Minibinder variants against a Staphylococcus serine hydrolase family protein

The target was a serine hydrolase family protein from Staphylococcus.

Target sequence: MTKIILIHGQGANAHSNWYEWLEQSLNLEGYDMDICDIEHSTPVNIDEWLEQLNEQIQIEKHDTYFVTHGFGTLAGLKYLDIHTENRIEGFFSIAGFGPDAKDIDKDLQVDNVTLDYESLRERIDYFYGLCSTDDPYVPYKDTEALIDKLGGKSRVIKNGGHFTTDDGYDTFLALKNNMMKKMSK

Starting binder sequence: GEAERERQFQNLKRDAVQQVKVILEDGDPDNEEILLRFIEESHQIAREEFGPEHAEEIKRELRKVVEEFRQ

Computed backbone of the complex, before any changes:
Amino acid sequence: MTKIILIHGQGANAHSNWYEWLEQSLNLEGYDMDICDIEHSTPVNIDEWLEQLNEQIQIEKHDTYFVTHGFGTLAGLKYLDIHTENRIEGFFSIAGFGPDAKDIDKDLQVDNVTLDYESLRERIDYFYGLCSTDDPYVPYKDTEALIDKLGGKSRVIKNGGHFTTDDGYDTFLALKNNMMKKMSK
Amino acid sequence: GEAERERQFQNLKRDAVQQVKVILEDGDPDNEEILLRFIEESHQIAREEFGPEHAEEIKRELRKVVEEFRQ
């Protein structure tokens, strides 16, 4: 059974934005989605995130997907980087960025975080990124750069902001459509 | 207010137009079902969030994108 794990962004929780709409919408399609709920400080502290992801994520082998938003992308990638026994079918990043991004919001920047991109590319079969021309926290070129390193595809959405409720994203139909297009194959 | 609600609708419509182009450019011969489903879901969301006039507007716009792509 296809499993989906959502990792929310900095400043959000499991009930934020489009997350519960996506879960409910995908449940109606027969998918099983979990939304992580990370208590976190500002600025980001990746160890806080990893500790809680270790408690909340269980990857049944085969047919698992990650959906990640903002800093949740880096947390999810680092989780997979550390847990080298895991292989997943796909990774969807919404306004994500890599550990080297320095032109992003200061509260999202990390130091001394590395990713083994070759290992990640071997263990994640599909990468897809969505990003926005007017994201006030994460320039879209940072999302594109990350996804390029991972060998995936990205799309730039005009005027999507950071894809939050305040930006008009109580639903996210384009994301659902892209996910189902991949997951149904 | 009213201006904010209209901006939210325009964002939804812009996203939907971009996604229709993605579906069409993919070139998968089975994309017709995916495309029709996406248009119907876009219409349904627009109707629920913004009302019937916006729902017809987004549906019309998406159909126009399809027609222009296919000639």

Every structure and outcome described here came from a model's prediction, and none was measured in an experiment.

Candidate 1. Where V22->I + E49->K was made, the binder's predicted affinity climbed above that of the starting design. On the binder's first helix, I22 rested against target R155, as valine had. On the second helix, E49 had lacked a stable partner, whereas K49 formed a salt bridge with target D170. A positive charge facing that acidic loop residue was a plausible source of the gain, but neither change was tested alone. Both were carried forward.

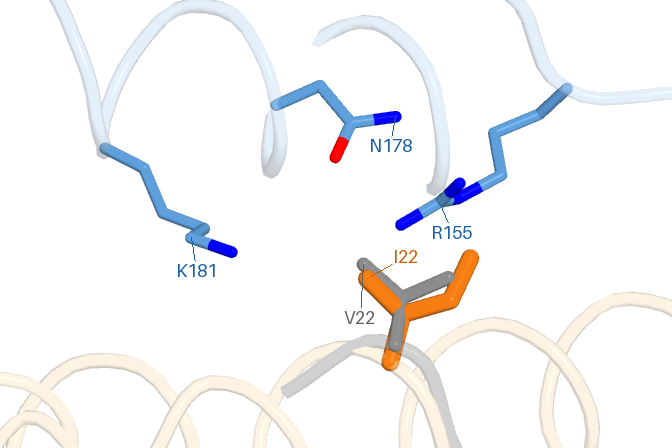
V22->I is shown with target R155, N178 and K181, with the old side chain in gray, the new one in orange and the target's residues in blue. Throughout, dashed lines are the polar contacts of just the one model drawn; the text goes by what most predictions agree on, which may be fewer bonds.

Candidate 2. With Q19->D, the modelled association of the binder with the target seemed to deteriorate. Q19, on the first helix, had lain against target A174 and N177 and hydrogen-bonded to N177 and N178. D19 still met A174 and formed a salt bridge with target R155, but the hydrogen bonds disappeared. Aspartate is shorter than glutamine and has no side-chain donor, so it probably suited the target's asparagines less well. Q19 stayed.

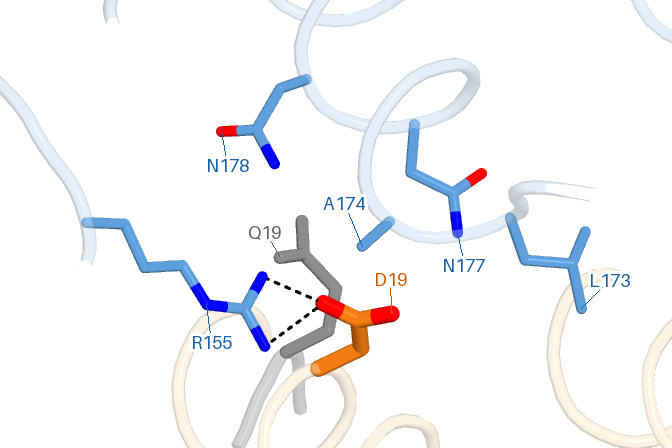
Q19->D is shown with target R155, L173, A174, N177 and N178.

Candidate 3. The predicted interaction between the target and the Q18->E variant benefited. Q18, on the first helix, had only grazed target V156, I157 and K158, while E18 settled against I157 and K158. The binder shifted, bringing its N11 against target G168, its L12 against target L173, and its D15 into a hydrogen bond with the L173 backbone. Binder R14 let go of target K158, and D15 of target Y169. The closer fit at I157 or the wider rearrangement may have helped, since E18 formed no salt bridge. The change was kept.

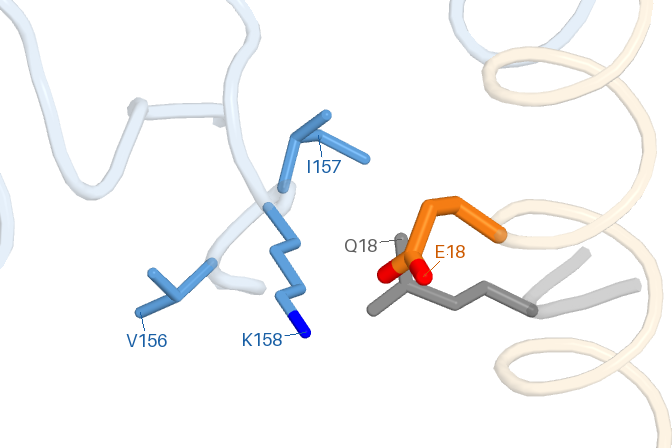
Q18->E is shown with target V156, I157 and K158.

Candidate 4. With I22->F in place, the binder was predicted to roughly match the running best. The aromatic ring preserved isoleucine's contact with target R155 and also reached target Y128. The binder moved, gaining hydrogen bonds to target Y169 and R155 but giving up the contacts that its N11, L12 and D15 had acquired in candidate 3. These gains and losses may have cancelled out. I22 was retained.

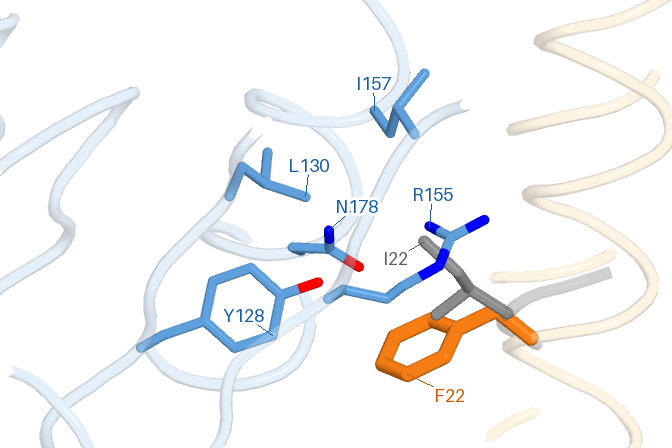
I22->F is shown with target Y128, L130, R155, I157 and N178.

Candidate 5. Computed affinity following I34->K, with the running best as reference, decreased sharply. I34, on the second helix, had offered a nonpolar surface to target K181, which K34 hardly reached. The salt bridges from binder D28 to K181 and from binder D26 to target R155 were lost, as was the hydrogen bond from binder Q19 to target N177, although binder E25 gained a bridge to R155. Placing one lysine beside another probably exchanged useful packing for repulsion. The change was dropped.

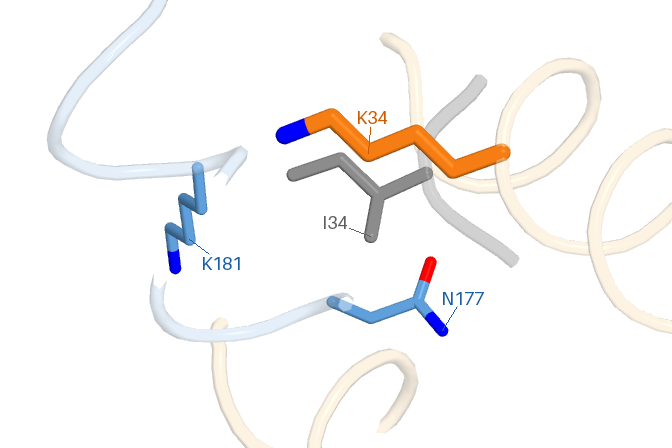
I34->K is shown with target N177 and K181.

Candidate 6. D15->E left the design an about equally good binder in the prediction. D15, on the first helix, had sat against target F172 and L173 and hydrogen-bonded to the backbone of L173 and A174. The longer E15 instead bonded to target Y169 and leaned on A174. As the pose adjusted, binder E18 and Q19 engaged target R155, while binder N11 and L12 lost their packing. The extra methylene seemed to be accommodated by trading contacts, and D15 stayed.

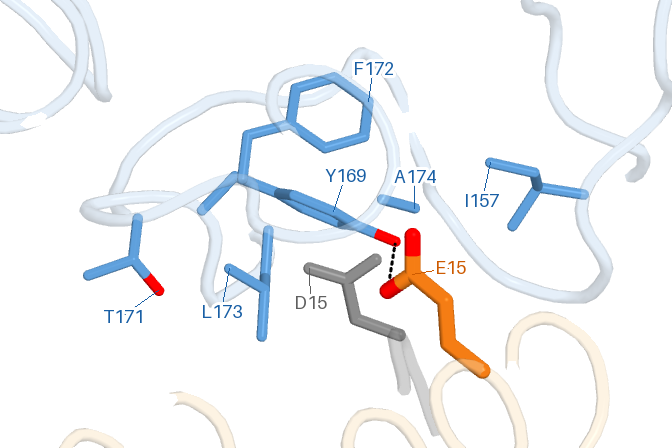
D15->E is shown with target Y169, F172, L173 and A174 among the surrounding residues.

Candidate 7. Where D15->L + Q19->R was made, the binder's expected affinity fell steeply. D15 had hydrogen-bonded to the target backbone at L173 and A174, and Q19 to target N177 and N178. The variant could not be placed reliably on the target, so its contacts were unknown. Leucine's side chain cannot make hydrogen bonds, and arginine would bring bulk and positive charge near target R155, so either or both could have been responsible. Neither was kept.

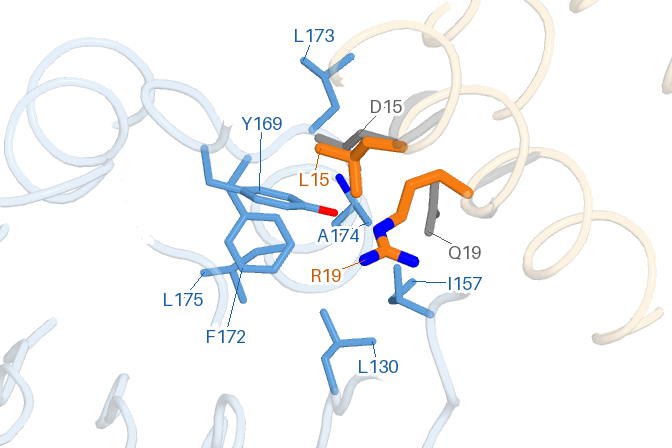
D15->L + Q19->R is shown with the variant laid onto the earlier design's pose, near target residues including I157, Y169, F172, L173 and A174.

Candidate 8. With E18->V, the predicted association of the binder with the target seemed to improve. V18 kept glutamate's contact with target I157 but no longer reached K158. Binder N11 gained a hydrogen bond to target D170, and binder D15 bonded to target T171 and the F172 backbone. In exchange, binder L12 eased away from target L173, and binder D15 and Q19 lost contacts with target A174. A small hydrophobic side chain is a natural neighbour for isoleucine, and the result suggested that position 18 did not need a charge. V18 entered the running best.

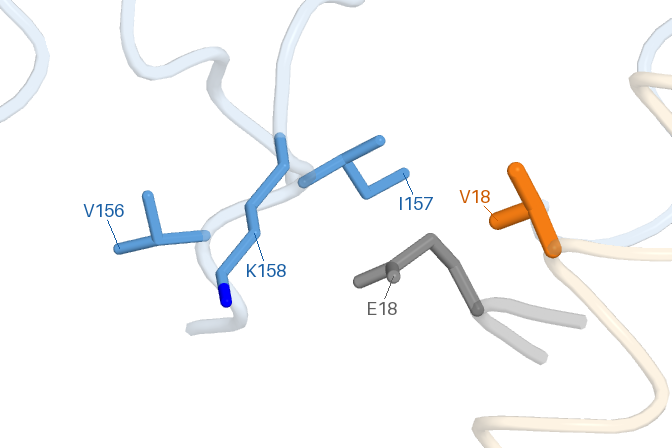
E18->V is shown with target V156, I157 and K158.

Candidate 9. The modelled interaction between the target and the L12->Q variant suffered badly. L12, on the first helix, had only brushed target T171 and L173. Q12 made no lasting contact, and the binder adopted a different pose. Such light contacts did not explain so large a loss; the leucine may also have supported the binder's own helical packing, which polar glutamine would do poorly. L12 was retained.

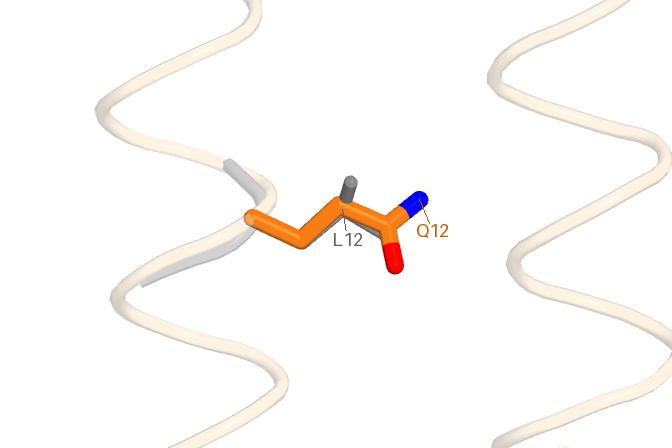
L12->Q is shown with the old binder laid onto the new pose and no target residue near enough to draw.

Candidate 10. With N11->D + D15->Q in place, the binder was predicted to underperform the running best by a wide margin. N11, on the first helix, had rested on target G168 and hydrogen-bonded to D170, whereas D11 merely skimmed G168. In a shifted pose, Q15 bonded to the target backbone at G168, T171 and L173 and lay against Y169, abandoning aspartate's packing with F172 and L173. Repulsion between binder D11 and target D170 was one possible cause, but the changes were not separated. Both were discarded.

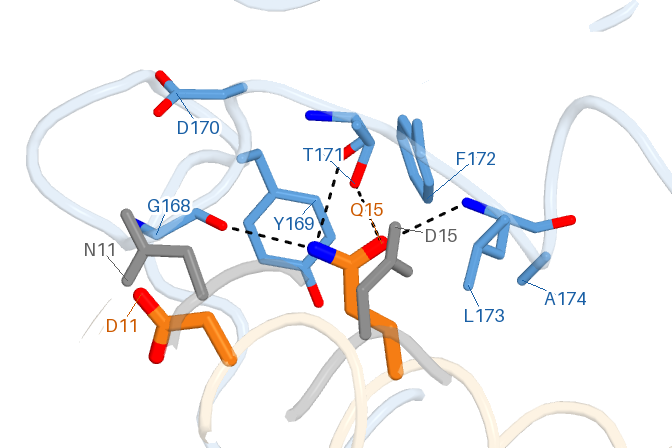
N11->D + D15->Q is shown with the target stretch from G168 to A174.

Candidate 11. Predicted affinity following D15->N, with the running best as reference, was roughly maintained. D15 had engaged target T171, F172 and L173. The neutral N15, in a different pose, hydrogen-bonded to the backbone of target D167 and sat against G168 and Y169. A negative charge therefore seemed dispensable here, although the new pose meant that asparagine was not doing the same job. D15 stayed.

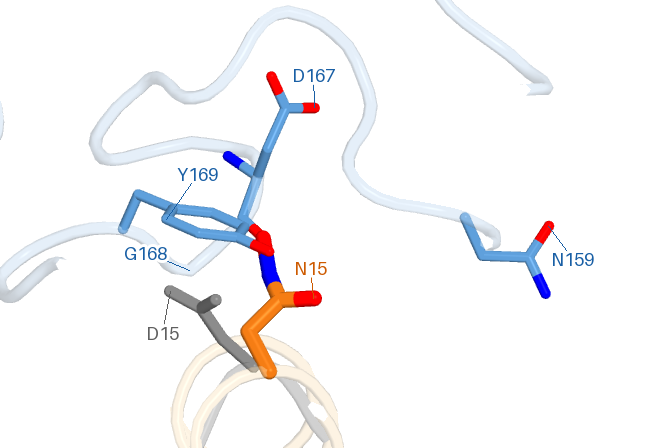
D15->N is shown with the old binder laid onto the new pose, beside target N159, D167, G168 and Y169.

Candidate 12. V18->E + N31->G left the design a stronger predicted binder. E18 kept valine's contact with target I157, reached K158 again and hydrogen-bonded to its backbone. Binder L12 returned to target L173, and binder D15 and Q19 to target A174, while the hydrogen bonds gained in candidate 8 were lost. Position 31, on the second helix, had no persistent target contact before or after. Yet this design differed from the already surpassed candidate 3 only by G31, which pointed to the glycine as helpful, perhaps through the binder's own backbone geometry. Both changes were carried forward.

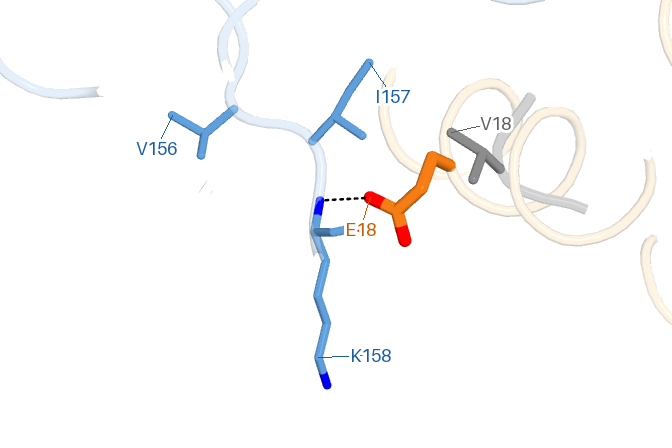
V18->E is shown with target V156, I157 and K158.

Candidate 13. Where I22->Y was made, the binder's computed affinity dropped markedly. Y22 lay against target R155 as isoleucine had, without the contact with target Y128 that phenylalanine had made. The binder shifted and gained hydrogen bonds to target Y169 and R155, but its N11, L12 and D15 came away from target G168, L173 and F172, respectively. Since phenylalanine had been tolerated with a similar shift, the added hydroxyl was a likelier problem than the ring. I22 stayed.

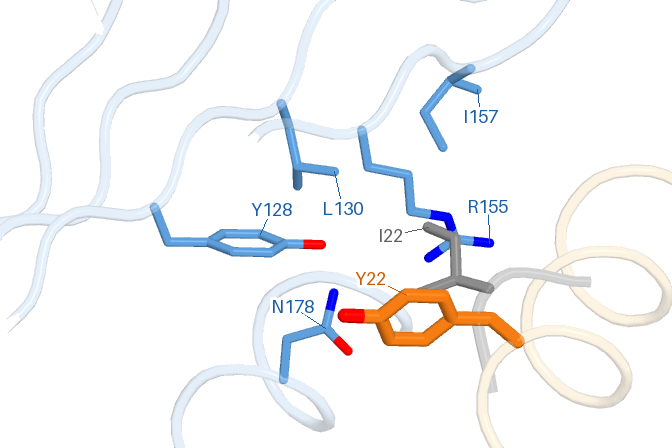
I22->Y is shown with target Y128, L130, R155, I157 and N178.

Candidate 14. With E25->G, the modelled association with the target seemed to deteriorate severely. E25, late in the first helix, had made only glancing contact with target R155, and G25 had no regular partner. The pose moved: binder R37 and E41 gained contacts with target E29 and L173, while binder N11, L12 and D15 lost packing. Glycine's flexibility may have destabilized the end of the helix, since the lost R155 contact alone seemed too small a cause. The change was dropped.

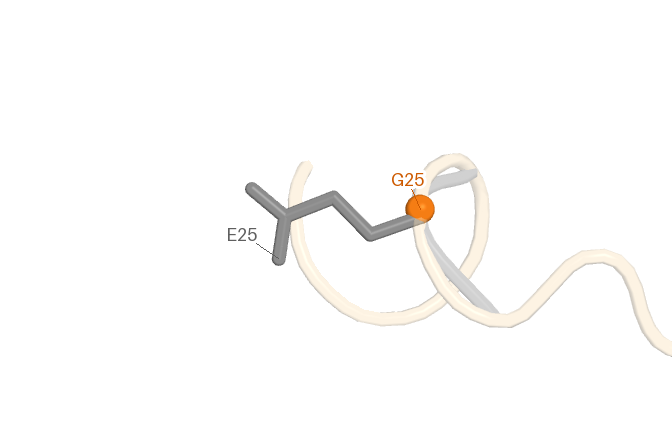
E25->G is shown with the old binder laid onto the new pose and no target residue within drawing range.

Candidate 15. The predicted interaction between the target and the Q19->T + E25->W variant was essentially unaffected. T19 stayed against target A174 and N177, replacing glutamine's hydrogen bonds to N177 and N178 with a bond to the A174 backbone. W25 met target R155 more fully than glutamate had, and binder I22 and I23 gained contact with target I157 and N177, respectively. Added packing may have offset the lost polar contacts, though the separate effects were unknown. Neither change was kept.

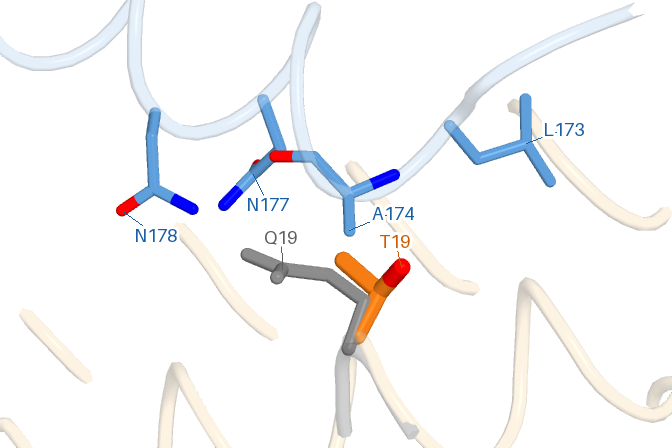
Q19->T is shown with target L173, A174, N177 and N178.

Candidate 16. With Q8->L in place, the binder was predicted to outperform the running best. Q8, early in the first helix, had scarcely reached target D170, whereas L8 nestled against G168 and D170. Nearby, binder R7 and N11 gained hydrogen bonds to the target backbone at D166 and G168, respectively, and N11 also met target Y169. Leucine favors helices and can lie close to a glycine's exposed backbone, which may have seated this end of the binder on the loop. The change was kept.

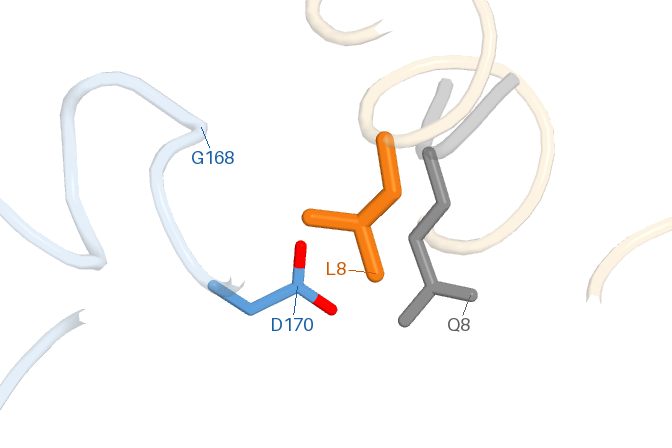
Q8->L is shown with target G168 and D170.

Candidate 16 was the best design overall. It carried Q8->L + Q18->E + V22->I + N31->G + E49->K, had a confidently modelled interface, and was predicted to bind far better than the start.

Final binder sequence: GEAERERLFQNLKRDAVEQVKIILEDGDPDGEEILLRFIEESHQIAREKFGPEHAEEIKRELRKVVEEFRQ

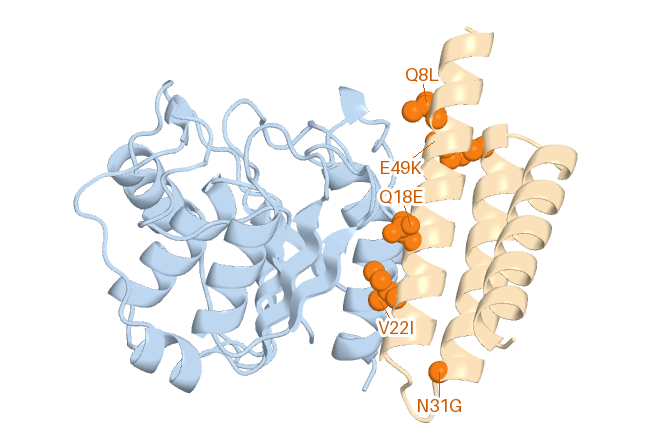
The whole final complex is shown with the target in pale blue, the binder in pale orange and the side chains that differ from the start as orange spheres.

For this target, the predictions favored a binder whose first helix carried most of the interface. Leucines at binder positions 8 and 12, with small polar side chains at 11 and 15, suited the target stretch from G168 to A174; position 15 accepted aspartate, glutamate or asparagine, though the pose varied. Binder position 18 did well with glutamate or valine against target I157, position 19 with glutamine bonding to target N177 and N178, and position 22 with isoleucine or phenylalanine against target R155.

Around that core, the favored design set acidic binder residues 25, 26 and 28 against the target's basic K153, R155 and K181, and had glycine at 31, off the interface. Its second helix supplied nonpolar I34 for target K181 and F38 for target L173 and N177, and paired E41 with target K176 and K49 with target D170. The predictions disfavored glutamine at binder position 12, aspartate at 19, tyrosine at 22, glycine at 25 and lysine at 34, as well as the combinations D15->L + Q19->R and N11->D + D15->Q.